A phenylalanine sits in a short loop of B9 domain-containing protein 1 from Xenopus laevis, its oily ring set among aspartates, an asparagine and an arginine. That loop and the neighbouring strands of the C2 B9-type domain were the target for an antibody Fv. Every structure and binding effect described here was computed, and none was measured in a laboratory.

The target sequence was: FLLNVSGQIESAEFPEFDDLYCKYSFVYGHDWAPTSGIEEGISQITSKSQGGKQTLVWNFPVEITFKSTNPYGWPQIVISVYGPDVFGNDVVRGYGAVHLPFTPGRHTRTIPMFVPESS

The starting antibody was: VH: EVQLVESGGGLVQPGGSLRLSCAASGFTYPSRKANWVRQAPGKGLEWVGQIVRINNKLTTHYAESVKGRFTISRDDSKNSLYLQMNSLKTEDTAVYYCARDLFEGVLLESYWGQGTTVTVSS VL: DIVMTQTPLSLSVTPGQPASISCKSSQSVENEEGNKYLNWVLQKPGQSPQRLIYEVSNRASGVPDRFSGSGSGTDFTLKISRVEAEDVGVYYCMQSLEYLTFGQGTKLEIK

Predicted starting complex, target first:
């Protein structure tokens, strides 16, 4: 069967950070294979609105189709978010993952973001 | 294919001025930081200065040897980096490189141009 | 400013033999998140510099596995397990945490 996903990485909320971009990739089981679309991407850098909004908006498109013979190993989108330190070096500010929707239709997901523990 | 191309070098007398350019192409998005690095004849690499975009502002930093005389600017709409050199001294004679981190697809890589030669001599 | 000190400044190596270059920084090159901004750069004769190693030990794309980097704190080492004729040039350590700072360079020659 086919899983066709078309959507976007819409926005993020990071109260303490600005000038962020994200990377995405997919993780999927052995029986899954991408047949079309883009398996990874990197967004533009975005900033918080001058109009007082604290939301970082990317609206970055994602389009991919997977093929599989069974549902085990359902694809996840993995997102990592980067921003500058005081010297302008890009540092990870969060990462998270969510399974692609299990049912047809329009879905909106909020992905909790956290930082890897240093060690 | 990502490319950085420097231009604007030449022969100039002490006290003169030159403006160097560095054009970038073949990349997905520019990184926040861009640097100028120089190499005097027979010498090692010397950092000249950096321009960085943080919080929607451009900030510049310079080596002490060029502070007050050199100015870095950038135009992201033209994918170009500039070095304005004023009050040139014989000690500024060098090959000038631009060095930038640029995205090729999702990978952030470090790139150096081929360099442009500045000769300051009477 | 972070000062980078390389030793030796010159190496003459028989082909097939190992080479080692030391680099010491005057202060930490590590950010608050633990990233270590220590790089090794090679400039071959008549060419622009090119990065060999980033973040202490990671080889840049296309760099042969005979090159390895190591180190911690302020002490870093580049090793070439078996030197080949194509390895001639000047090797620089470079910190990229706070602006850029280069070591003096180590000229590698074949004898």
């Amino acid at each position: 069967f086919l899983l066709n996903v078309s959507g976007q990485i819409e926005s993020a909320e990071f109260p303490e950070f600005d000038d962020l971009y994200c990377k995405y990739s997919f993780v999927y089981g052995h029986d899954w294979a991408p047949t079309s679309g883009i398996e990874e991407g990197i967004s533009q850098i975005t900033s918080k609105s001058q109009g007082g909004k604290q939301t970082l908006v990317w609206n970055f498109p994602v389009e991919i189709t997977f093929k599989s013979t069974n549902p085990y190993g359902w694809p996840q989108i993995v997102i990592s978010v980067y921003g500058p330190d005081v010297f302008g070096n890009d540092v990870v500010r969060g990462y998270g993952a969510v399974h692609l929707p299990f049912t047809p239709g329009r879905h909106t997901r909020t992905i909790p973001m956290f930082v890897p523990e240093s060690s | 294919e990502v490319q950085l191309v420097e231009s604007g070098g030449g022969l100039v007398q002490p006290g003169g001025s030159l403006r160097l350019s560095c054009a970038a192409s073949g990349f997905t998005y520019p990184s926040r930081k861009a640097n100028w690095v120089r190499q005097a004849p027979g010498k090692g690499l010397e950092w000249v200065g950096q321009i960085v975009r943080i919080n929607n502002k451009l900030t510049t930093h310079y080596a002490e040897s060029v502070k007050g005389r050199f100015t870095i600017s950038r135009d992201d709409s033209k994918n170009s980096l500039y070095l304005q050199m004023n009050s040139l001294k014989t000690e500024d004679t060098a090959v000038y490189y631009c060095a930038r981190d640029l995205f090729e697809g999702v990978l952030l890589e470090s790139y150096w141009g081929q360099g442009t030669t500045v000769t300051v001599s009477s | 400013d972070i000062v980078m000190t390389q030793t030796p400044l010159s190496l003459s190596v028989t082909p097939g033999q190992p080479a080692s270059i030391s680099c010491k920084s005057s202060q930490s090159v590590e950010n608050e998140e633990g990233n270590k901004y220590l790089n090794w750069v090679l400039q071959k004769p008549g060419q622009s510099p090119q990065r060999l190693i980033y973040e202490v030990s990671n080889r840049a794309s296309g760099v042969p596995d005979r090159f390895s980097g190591s180190g911690s704190g302020t002490d870093f080492t580049l090793k070439i397990s078996r030197v080949e004729a194509e390895d001639v040039g000047v090797y620089y350590c470079m910190q990229s945490l706070e602006y850029l700072t280069f070591g003096q360079g180590t000229k590698l020659e074949i004898k």

Numbering runs sequentially along each chain, without an antibody scheme. I'll label the antibody's residues heavy-chain or light-chain, and all others belong to the target.

Consider the first trial, heavy-chain V52N with light-chain L97G, which was predicted to improve binding. The valine in CDR-H2 had only grazed Phe87 and Gly88, whereas asparagine's amide hydrogen-bonded to the Gly88 backbone. In CDR-L3, glycine gave up leucine's packing against Phe87 and its backbone hydrogen bond to Asn89. Heavy-chain Lys33 also gained a bond to the Phe87 backbone, so the pair may have improved the polar fit around this loop. Both changes were carried forward.

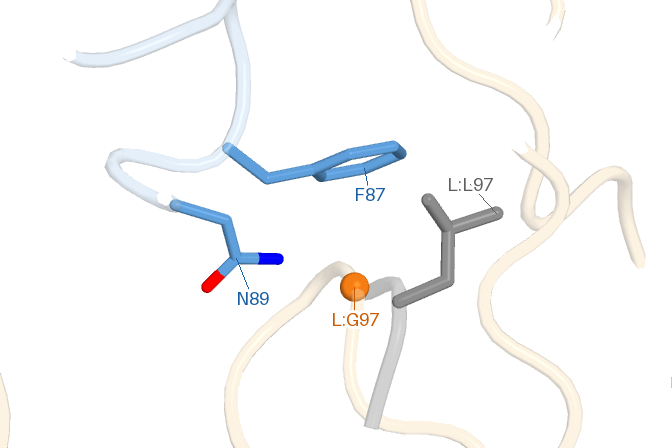
Light-chain L97G beside Phe87 and Asn89, with the old side chain in gray, the new residue in orange and the target's residues in blue. Here and below, any dashes link polar atoms that lie close in one sampled model; the description keeps to bonds found in a majority of the models.

Swapped into the best design so far, heavy-chain P30I and V106L did not appreciably alter predicted binding. Neither proline nor isoleucine held a steady contact. Where valine had brushed Lys23, the longer leucine lay against Lys23, Glu40 and Ile42, and its backbone bonded to Lys23. Packing lost at Asp90 and Pro84 may have offset this, and the pair was set aside.

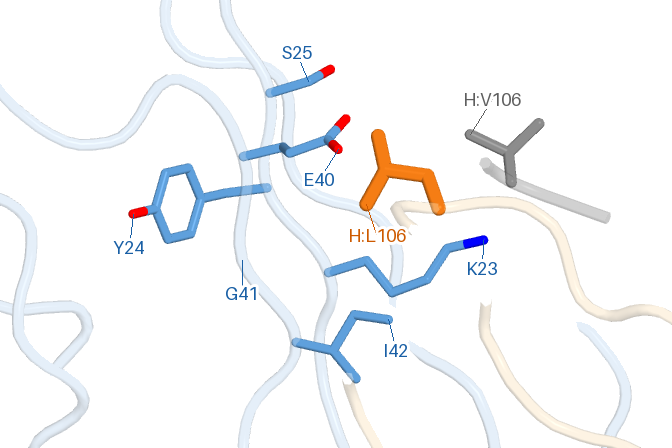
Heavy-chain V106L near Lys23, Glu40 and Ile42, with the old binder laid onto the new pose.

Had heavy-chain Y29F and N56Q been adopted, the target would have been held about equally tightly, by the prediction. Phenylalanine settled against Ile42, which tyrosine had scarcely reached. Glutamine traded asparagine's faint contacts with Asp19 and Ser47 for packing on Ile45 and a hydrogen bond to its backbone. But heavy-chain Arg32 lost its bond to the Asp19 backbone, perhaps cancelling the gains.

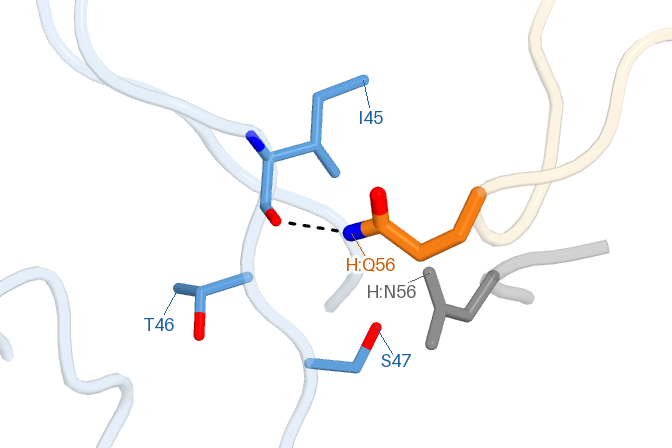
Heavy-chain N56Q beside Ile45, Thr46 and Ser47.

When introduced together, heavy-chain N56G and D101N and light-chain V29L severely impaired predicted binding, and were dropped. The old residues had at most grazed the target, so their contacts don't explain so large a fall. Elsewhere, light-chain Asn31 lost a hydrogen bond to Asp85. A flexible glycine, a missing charge or a bulkier leucine might each have unsettled the antibody's loops.

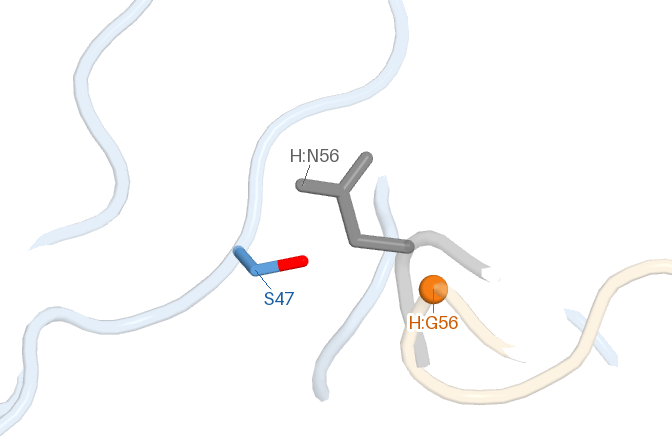
Heavy-chain N56G beside Ser47.

The heavy-chain F103Y variant bound about equally well in the computation, and was not kept. Phenylalanine had rested against Tyr21, Ile42 and Tyr82. Tyrosine retained only Tyr82 of these, but packed against Asp90 and hydrogen-bonded to its backbone, while its own backbone bonded to Lys23. It looked like an even trade of hydrophobic contact for polar contact.

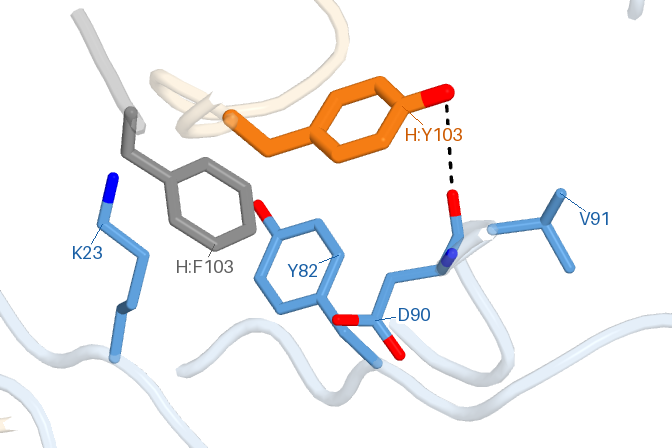
Heavy-chain F103Y near Lys23, Tyr82 and Asp90, with the old binder laid onto the new pose.

With light-chain E98P, the binder was expected to bind more tightly. Glutamate and proline both leaned on Phe87, so the contacts offer no explanation. Proline may have stiffened CDR-L3, or given the aromatic ring a more suitable nonpolar neighbour. The change joined the best design so far.

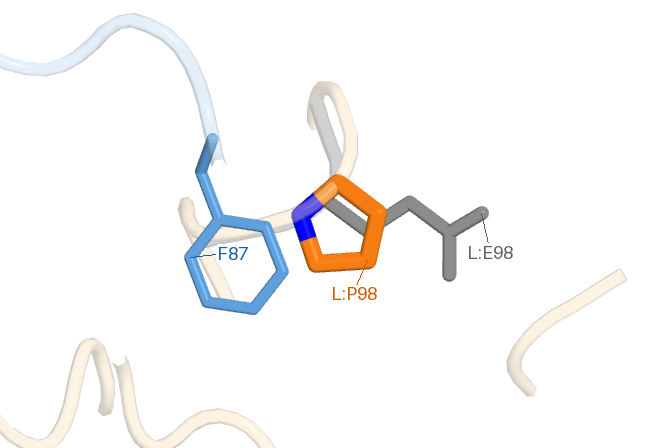
Light-chain E98P beside Phe87.

Now consider heavy-chain P30I and F103Y with light-chain E33Y, which left predicted binding about where it was. Heavy-chain Pro30 had by now settled against Tyr21, Ile42, Gln44 and Ile45, and isoleucine merely skimmed Ile45. The new heavy-chain tyrosine hydrogen-bonded to Tyr21. The light-chain tyrosine replaced a salt bridge to Arg93 with a hydrogen bond, and lay against Val91 and Arg93. Gains and losses apparently balanced, and nothing was kept.

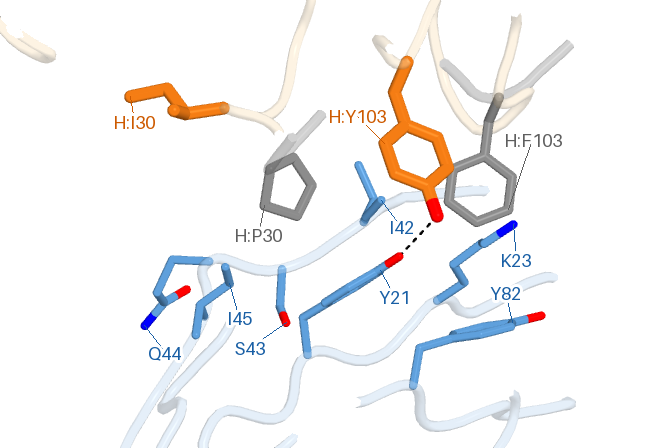
Heavy-chain F103Y and P30I near Tyr21, Lys23, Ile42 and Ile45.

Placed in the best design so far, heavy-chain V106L and light-chain E33Y made no real difference to computed binding. Leucine again outreached valine, covering Lys23 and Glu40 through Ile42. Tyrosine exchanged the Arg93 salt bridge for packing and hydrogen bonds at Arg93 and Ser118. However, the heavy chain lost other contacts with Ile42, Tyr82 and Lys23, so the larger side chains may just have redistributed the grip. Neither went forward.

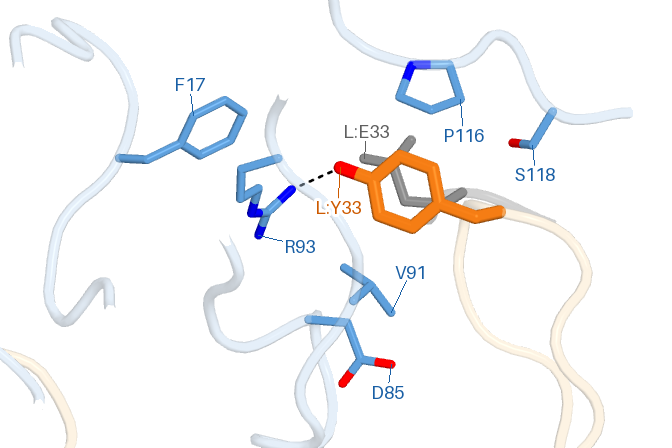
Light-chain E33Y near Val91, Arg93 and Ser118.

Had heavy-chain P30L and R32I been adopted, the predicted hold on the target would have been weaker. Leucine kept none of proline's packing. Arginine had formed a salt bridge with Asp90, bonded to the Asp19 backbone and lain along Gly83 and Pro84. Isoleucine, short and uncharged, could only graze Ile45. Either loss could have contributed.

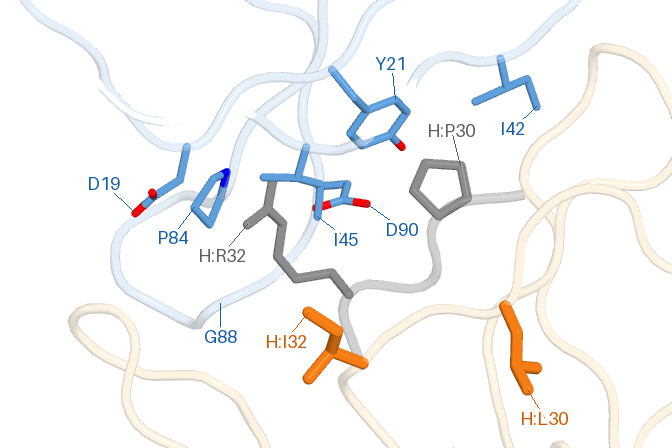
Heavy-chain R32I and P30L near Asp19, Tyr21, Ile45 and Asp90.

When introduced into this binder, heavy-chain P30I and L107E with light-chain E33Y had essentially no effect on predicted binding. Isoleucine lost proline's contacts, and heavy-chain position 107 had no steady partner before or after. Tyrosine once more replaced the Arg93 salt bridge with a hydrogen bond, packing against Asp85, Val91 and Arg93. Nothing was kept, but the trial suggested that proline's packing could be spared.

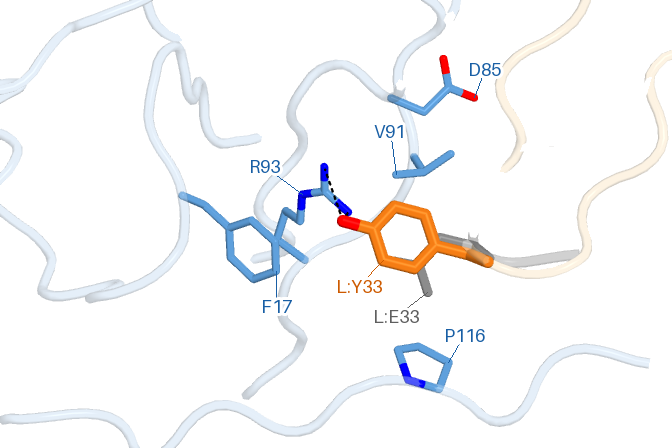
Light-chain E33Y near Asp85, Val91 and Arg93.

The heavy-chain R32P variant bound slightly worse, according to the prediction, and was discarded. Proline made only glancing contact with Ile45 and Asp90, with neither arginine's salt bridge nor its bond to the Asp19 backbone. Both trials that removed this arginine had lost ground, suggesting that a long, positive side chain suited this acidic patch, though the isolated cost was small.

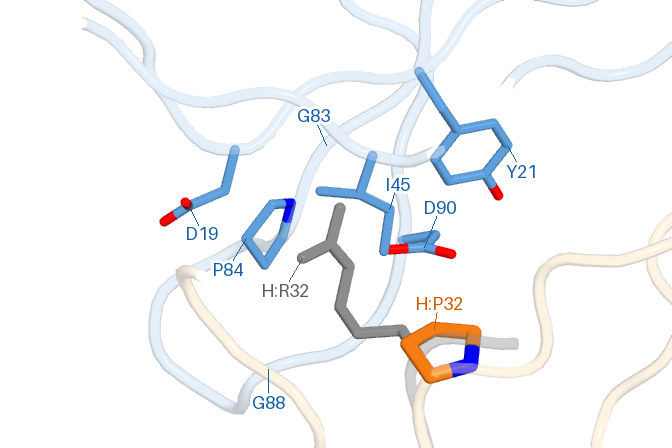
Heavy-chain R32P near Asp19, Ile45, Pro84 and Asp90.

With heavy-chain N52V and light-chain N31S, the binder was expected to bind less tightly. Going back to valine removed the hydrogen bond to the Gly88 backbone. Serine still touched Asp85, but lost the light-chain asparagine's hydrogen bond there and its packing against Phe87. An amide probably served this loop better at one or both positions, and both asparagines stayed.

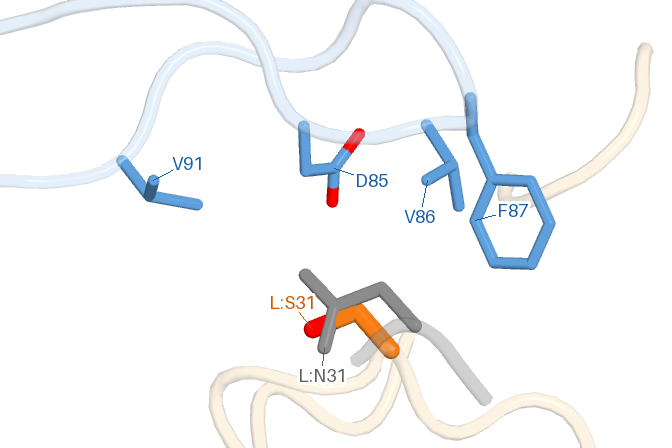
Light-chain N31S near Asp85, Val86 and Phe87.

Consider next heavy-chain E104K with light-chain P98E, which left modelled binding much the same. Heavy-chain position 104 made no lasting contact with either charge, and the restored light-chain glutamate leaned on Phe87 as proline had. The lysine, or new contacts from heavy-chain Tyr29, may have masked the loss of proline's earlier advantage. The best design so far stood.

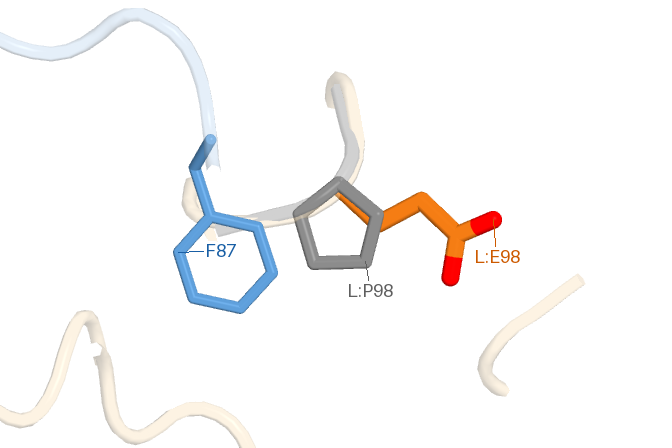
Light-chain P98E beside Phe87.

Swapped in together, heavy-chain P30I, F103Y and V106L boosted predicted binding. Isoleucine kept proline's contacts with Gln44 and Ile45, though not Tyr21 or Ile42. Tyrosine left Tyr82 but preserved the ring's packing on Tyr21, Lys23 and Ile42, adding a hydrogen bond to Tyr21. Leucine spread across Lys23 and Glu40 through Ile42, its backbone bonding to Lys23. Heavy-chain Arg32 gained a salt bridge to Asp19, while heavy-chain Asn52 lost its bond to Gly88.

Each change had appeared earlier without a gain, so the benefit may have depended on their fitting this surface together. All three were carried forward.

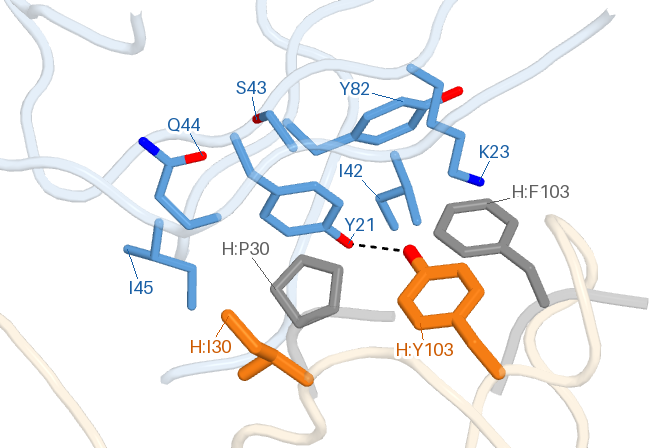
Heavy-chain F103Y and P30I near Tyr21, Lys23, Ile42, Gln44 and Ile45.

Had heavy-chain K33L and light-chain Y37S been adopted, the target would have been held more weakly, by the computation. Lysine had hydrogen-bonded to Asn89 and the Phe87 backbone. Tyrosine had bonded to Asp85 and rested against Asp85, Phe87 and Asn89. Both replacements only brushed Asn89, presumably because leucine's side chain has no hydrogen-bond donor and serine lacks the ring's reach.

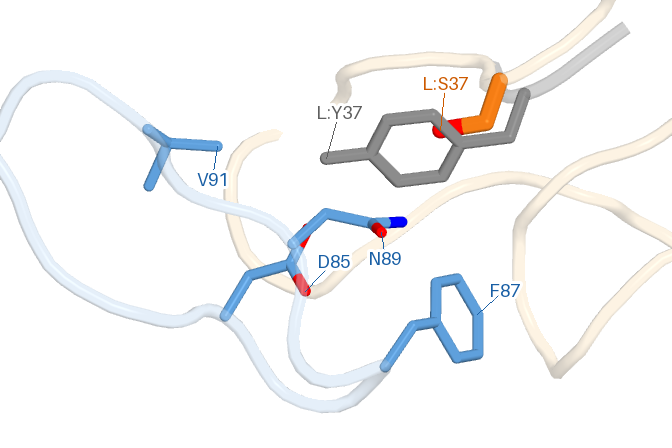
Light-chain Y37S near Asp85, Phe87 and Asn89.

When introduced as a pair, heavy-chain I54K and N55Y had little effect on predicted binding, and were not retained. Lysine swapped isoleucine's packing against Pro84 for a hydrogen bond to the Val86 backbone. Tyrosine bonded to Asp19 through its own backbone, just as asparagine had, which may be why a different side chain was tolerated.

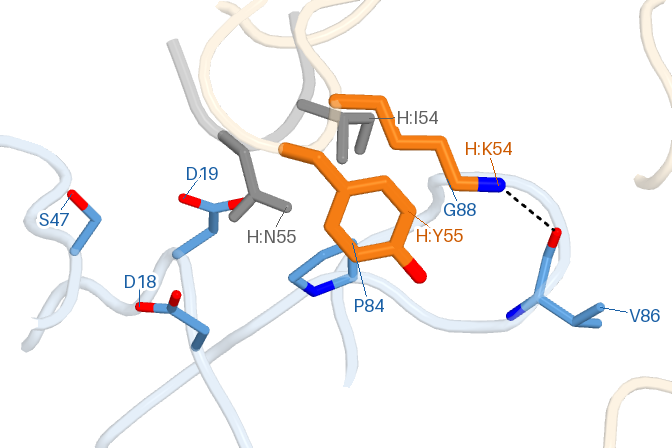
Heavy-chain I54K and N55Y near Asp19, Pro84 and Val86.

The heavy-chain L106Y variant was predicted to bind about equally well. Tyrosine kept the backbone bond to Lys23 and the packing against Glu40 and Ile42, but no longer lay against Lys23 or Gly41. The extra bulk seemed to add nothing, so leucine stayed.

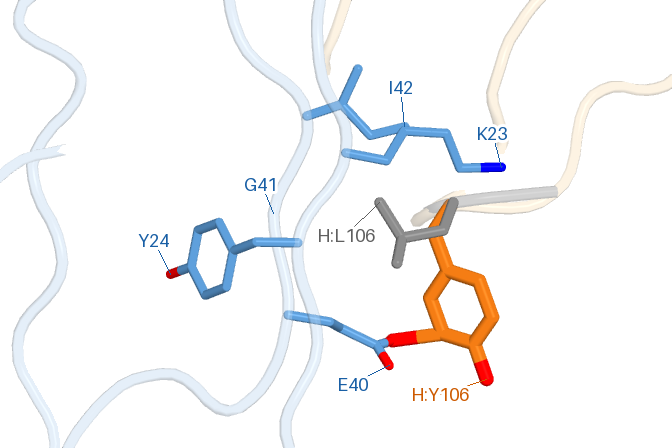
Heavy-chain L106Y near Lys23, Glu40, Gly41 and Ile42.

The best design overall therefore carried heavy-chain P30I, V52N, F103Y and V106L, with light-chain L97G and E98P. It was predicted to bind far better than the starting antibody, with moderate confidence in the modelled interface.

Its sequence was: VH: EVQLVESGGGLVQPGGSLRLSCAASGFTYISRKANWVRQAPGKGLEWVGQINRINNKLTTHYAESVKGRFTISRDDSKNSLYLQMNSLKTEDTAVYYCARDLYEGLLLESYWGQGTTVTVSS VL: DIVMTQTPLSLSVTPGQPASISCKSSQSVENEEGNKYLNWVLQKPGQSPQRLIYEVSNRASGVPDRFSGSGSGTDFTLKISRVEAEDVGVYYCMQSGPYLTFGQGTKLEIK

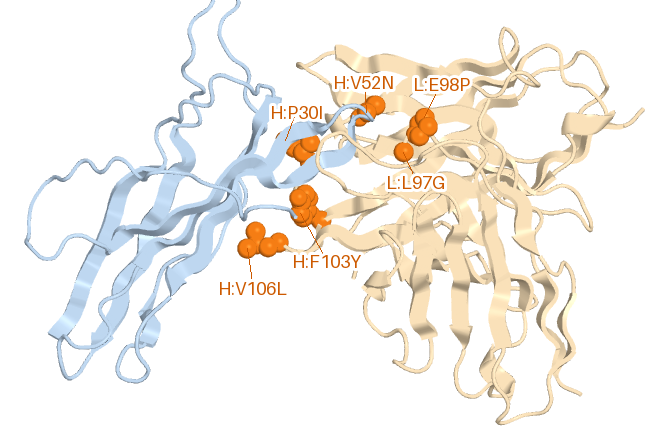
The whole final complex, with the target in pale blue, the binder in pale orange and the side chains that differ from the start as orange spheres.

So what did this target want? Around the Phe87 loop, the predictions favored hydrogen-bonding side chains with enough reach: heavy-chain Lys33 for Asn89 and the loop's backbone, and light-chain Asn31 and Tyr37 for Asp85. They also favored heavy-chain Asn52 alongside light-chain Gly97, although that asparagine's bond did not persist. All of these were tested in pairs, whereas light-chain Pro98, against Phe87 itself, brought a predicted gain alone.

Between Asp19 and Asp90, the predictions favored the long, positive heavy-chain Arg32. Across Tyr21, Lys23 and the stretch from Glu40 to Ile45, they favored heavy-chain Ile30, Tyr103 and Leu106 as a set, combining hydrophobic packing with a hydrogen-bonding ring. Arg93 accepted either glutamate or tyrosine at light-chain position 33.

The things to avoid, on these predictions, were replacing that heavy-chain arginine or the loop's polar partners with short or nonpolar residues, and combining heavy-chain N56G and D101N with light-chain V29L. Nor was extra contact at one position enough to judge a change by, since the interface often gave something up elsewhere.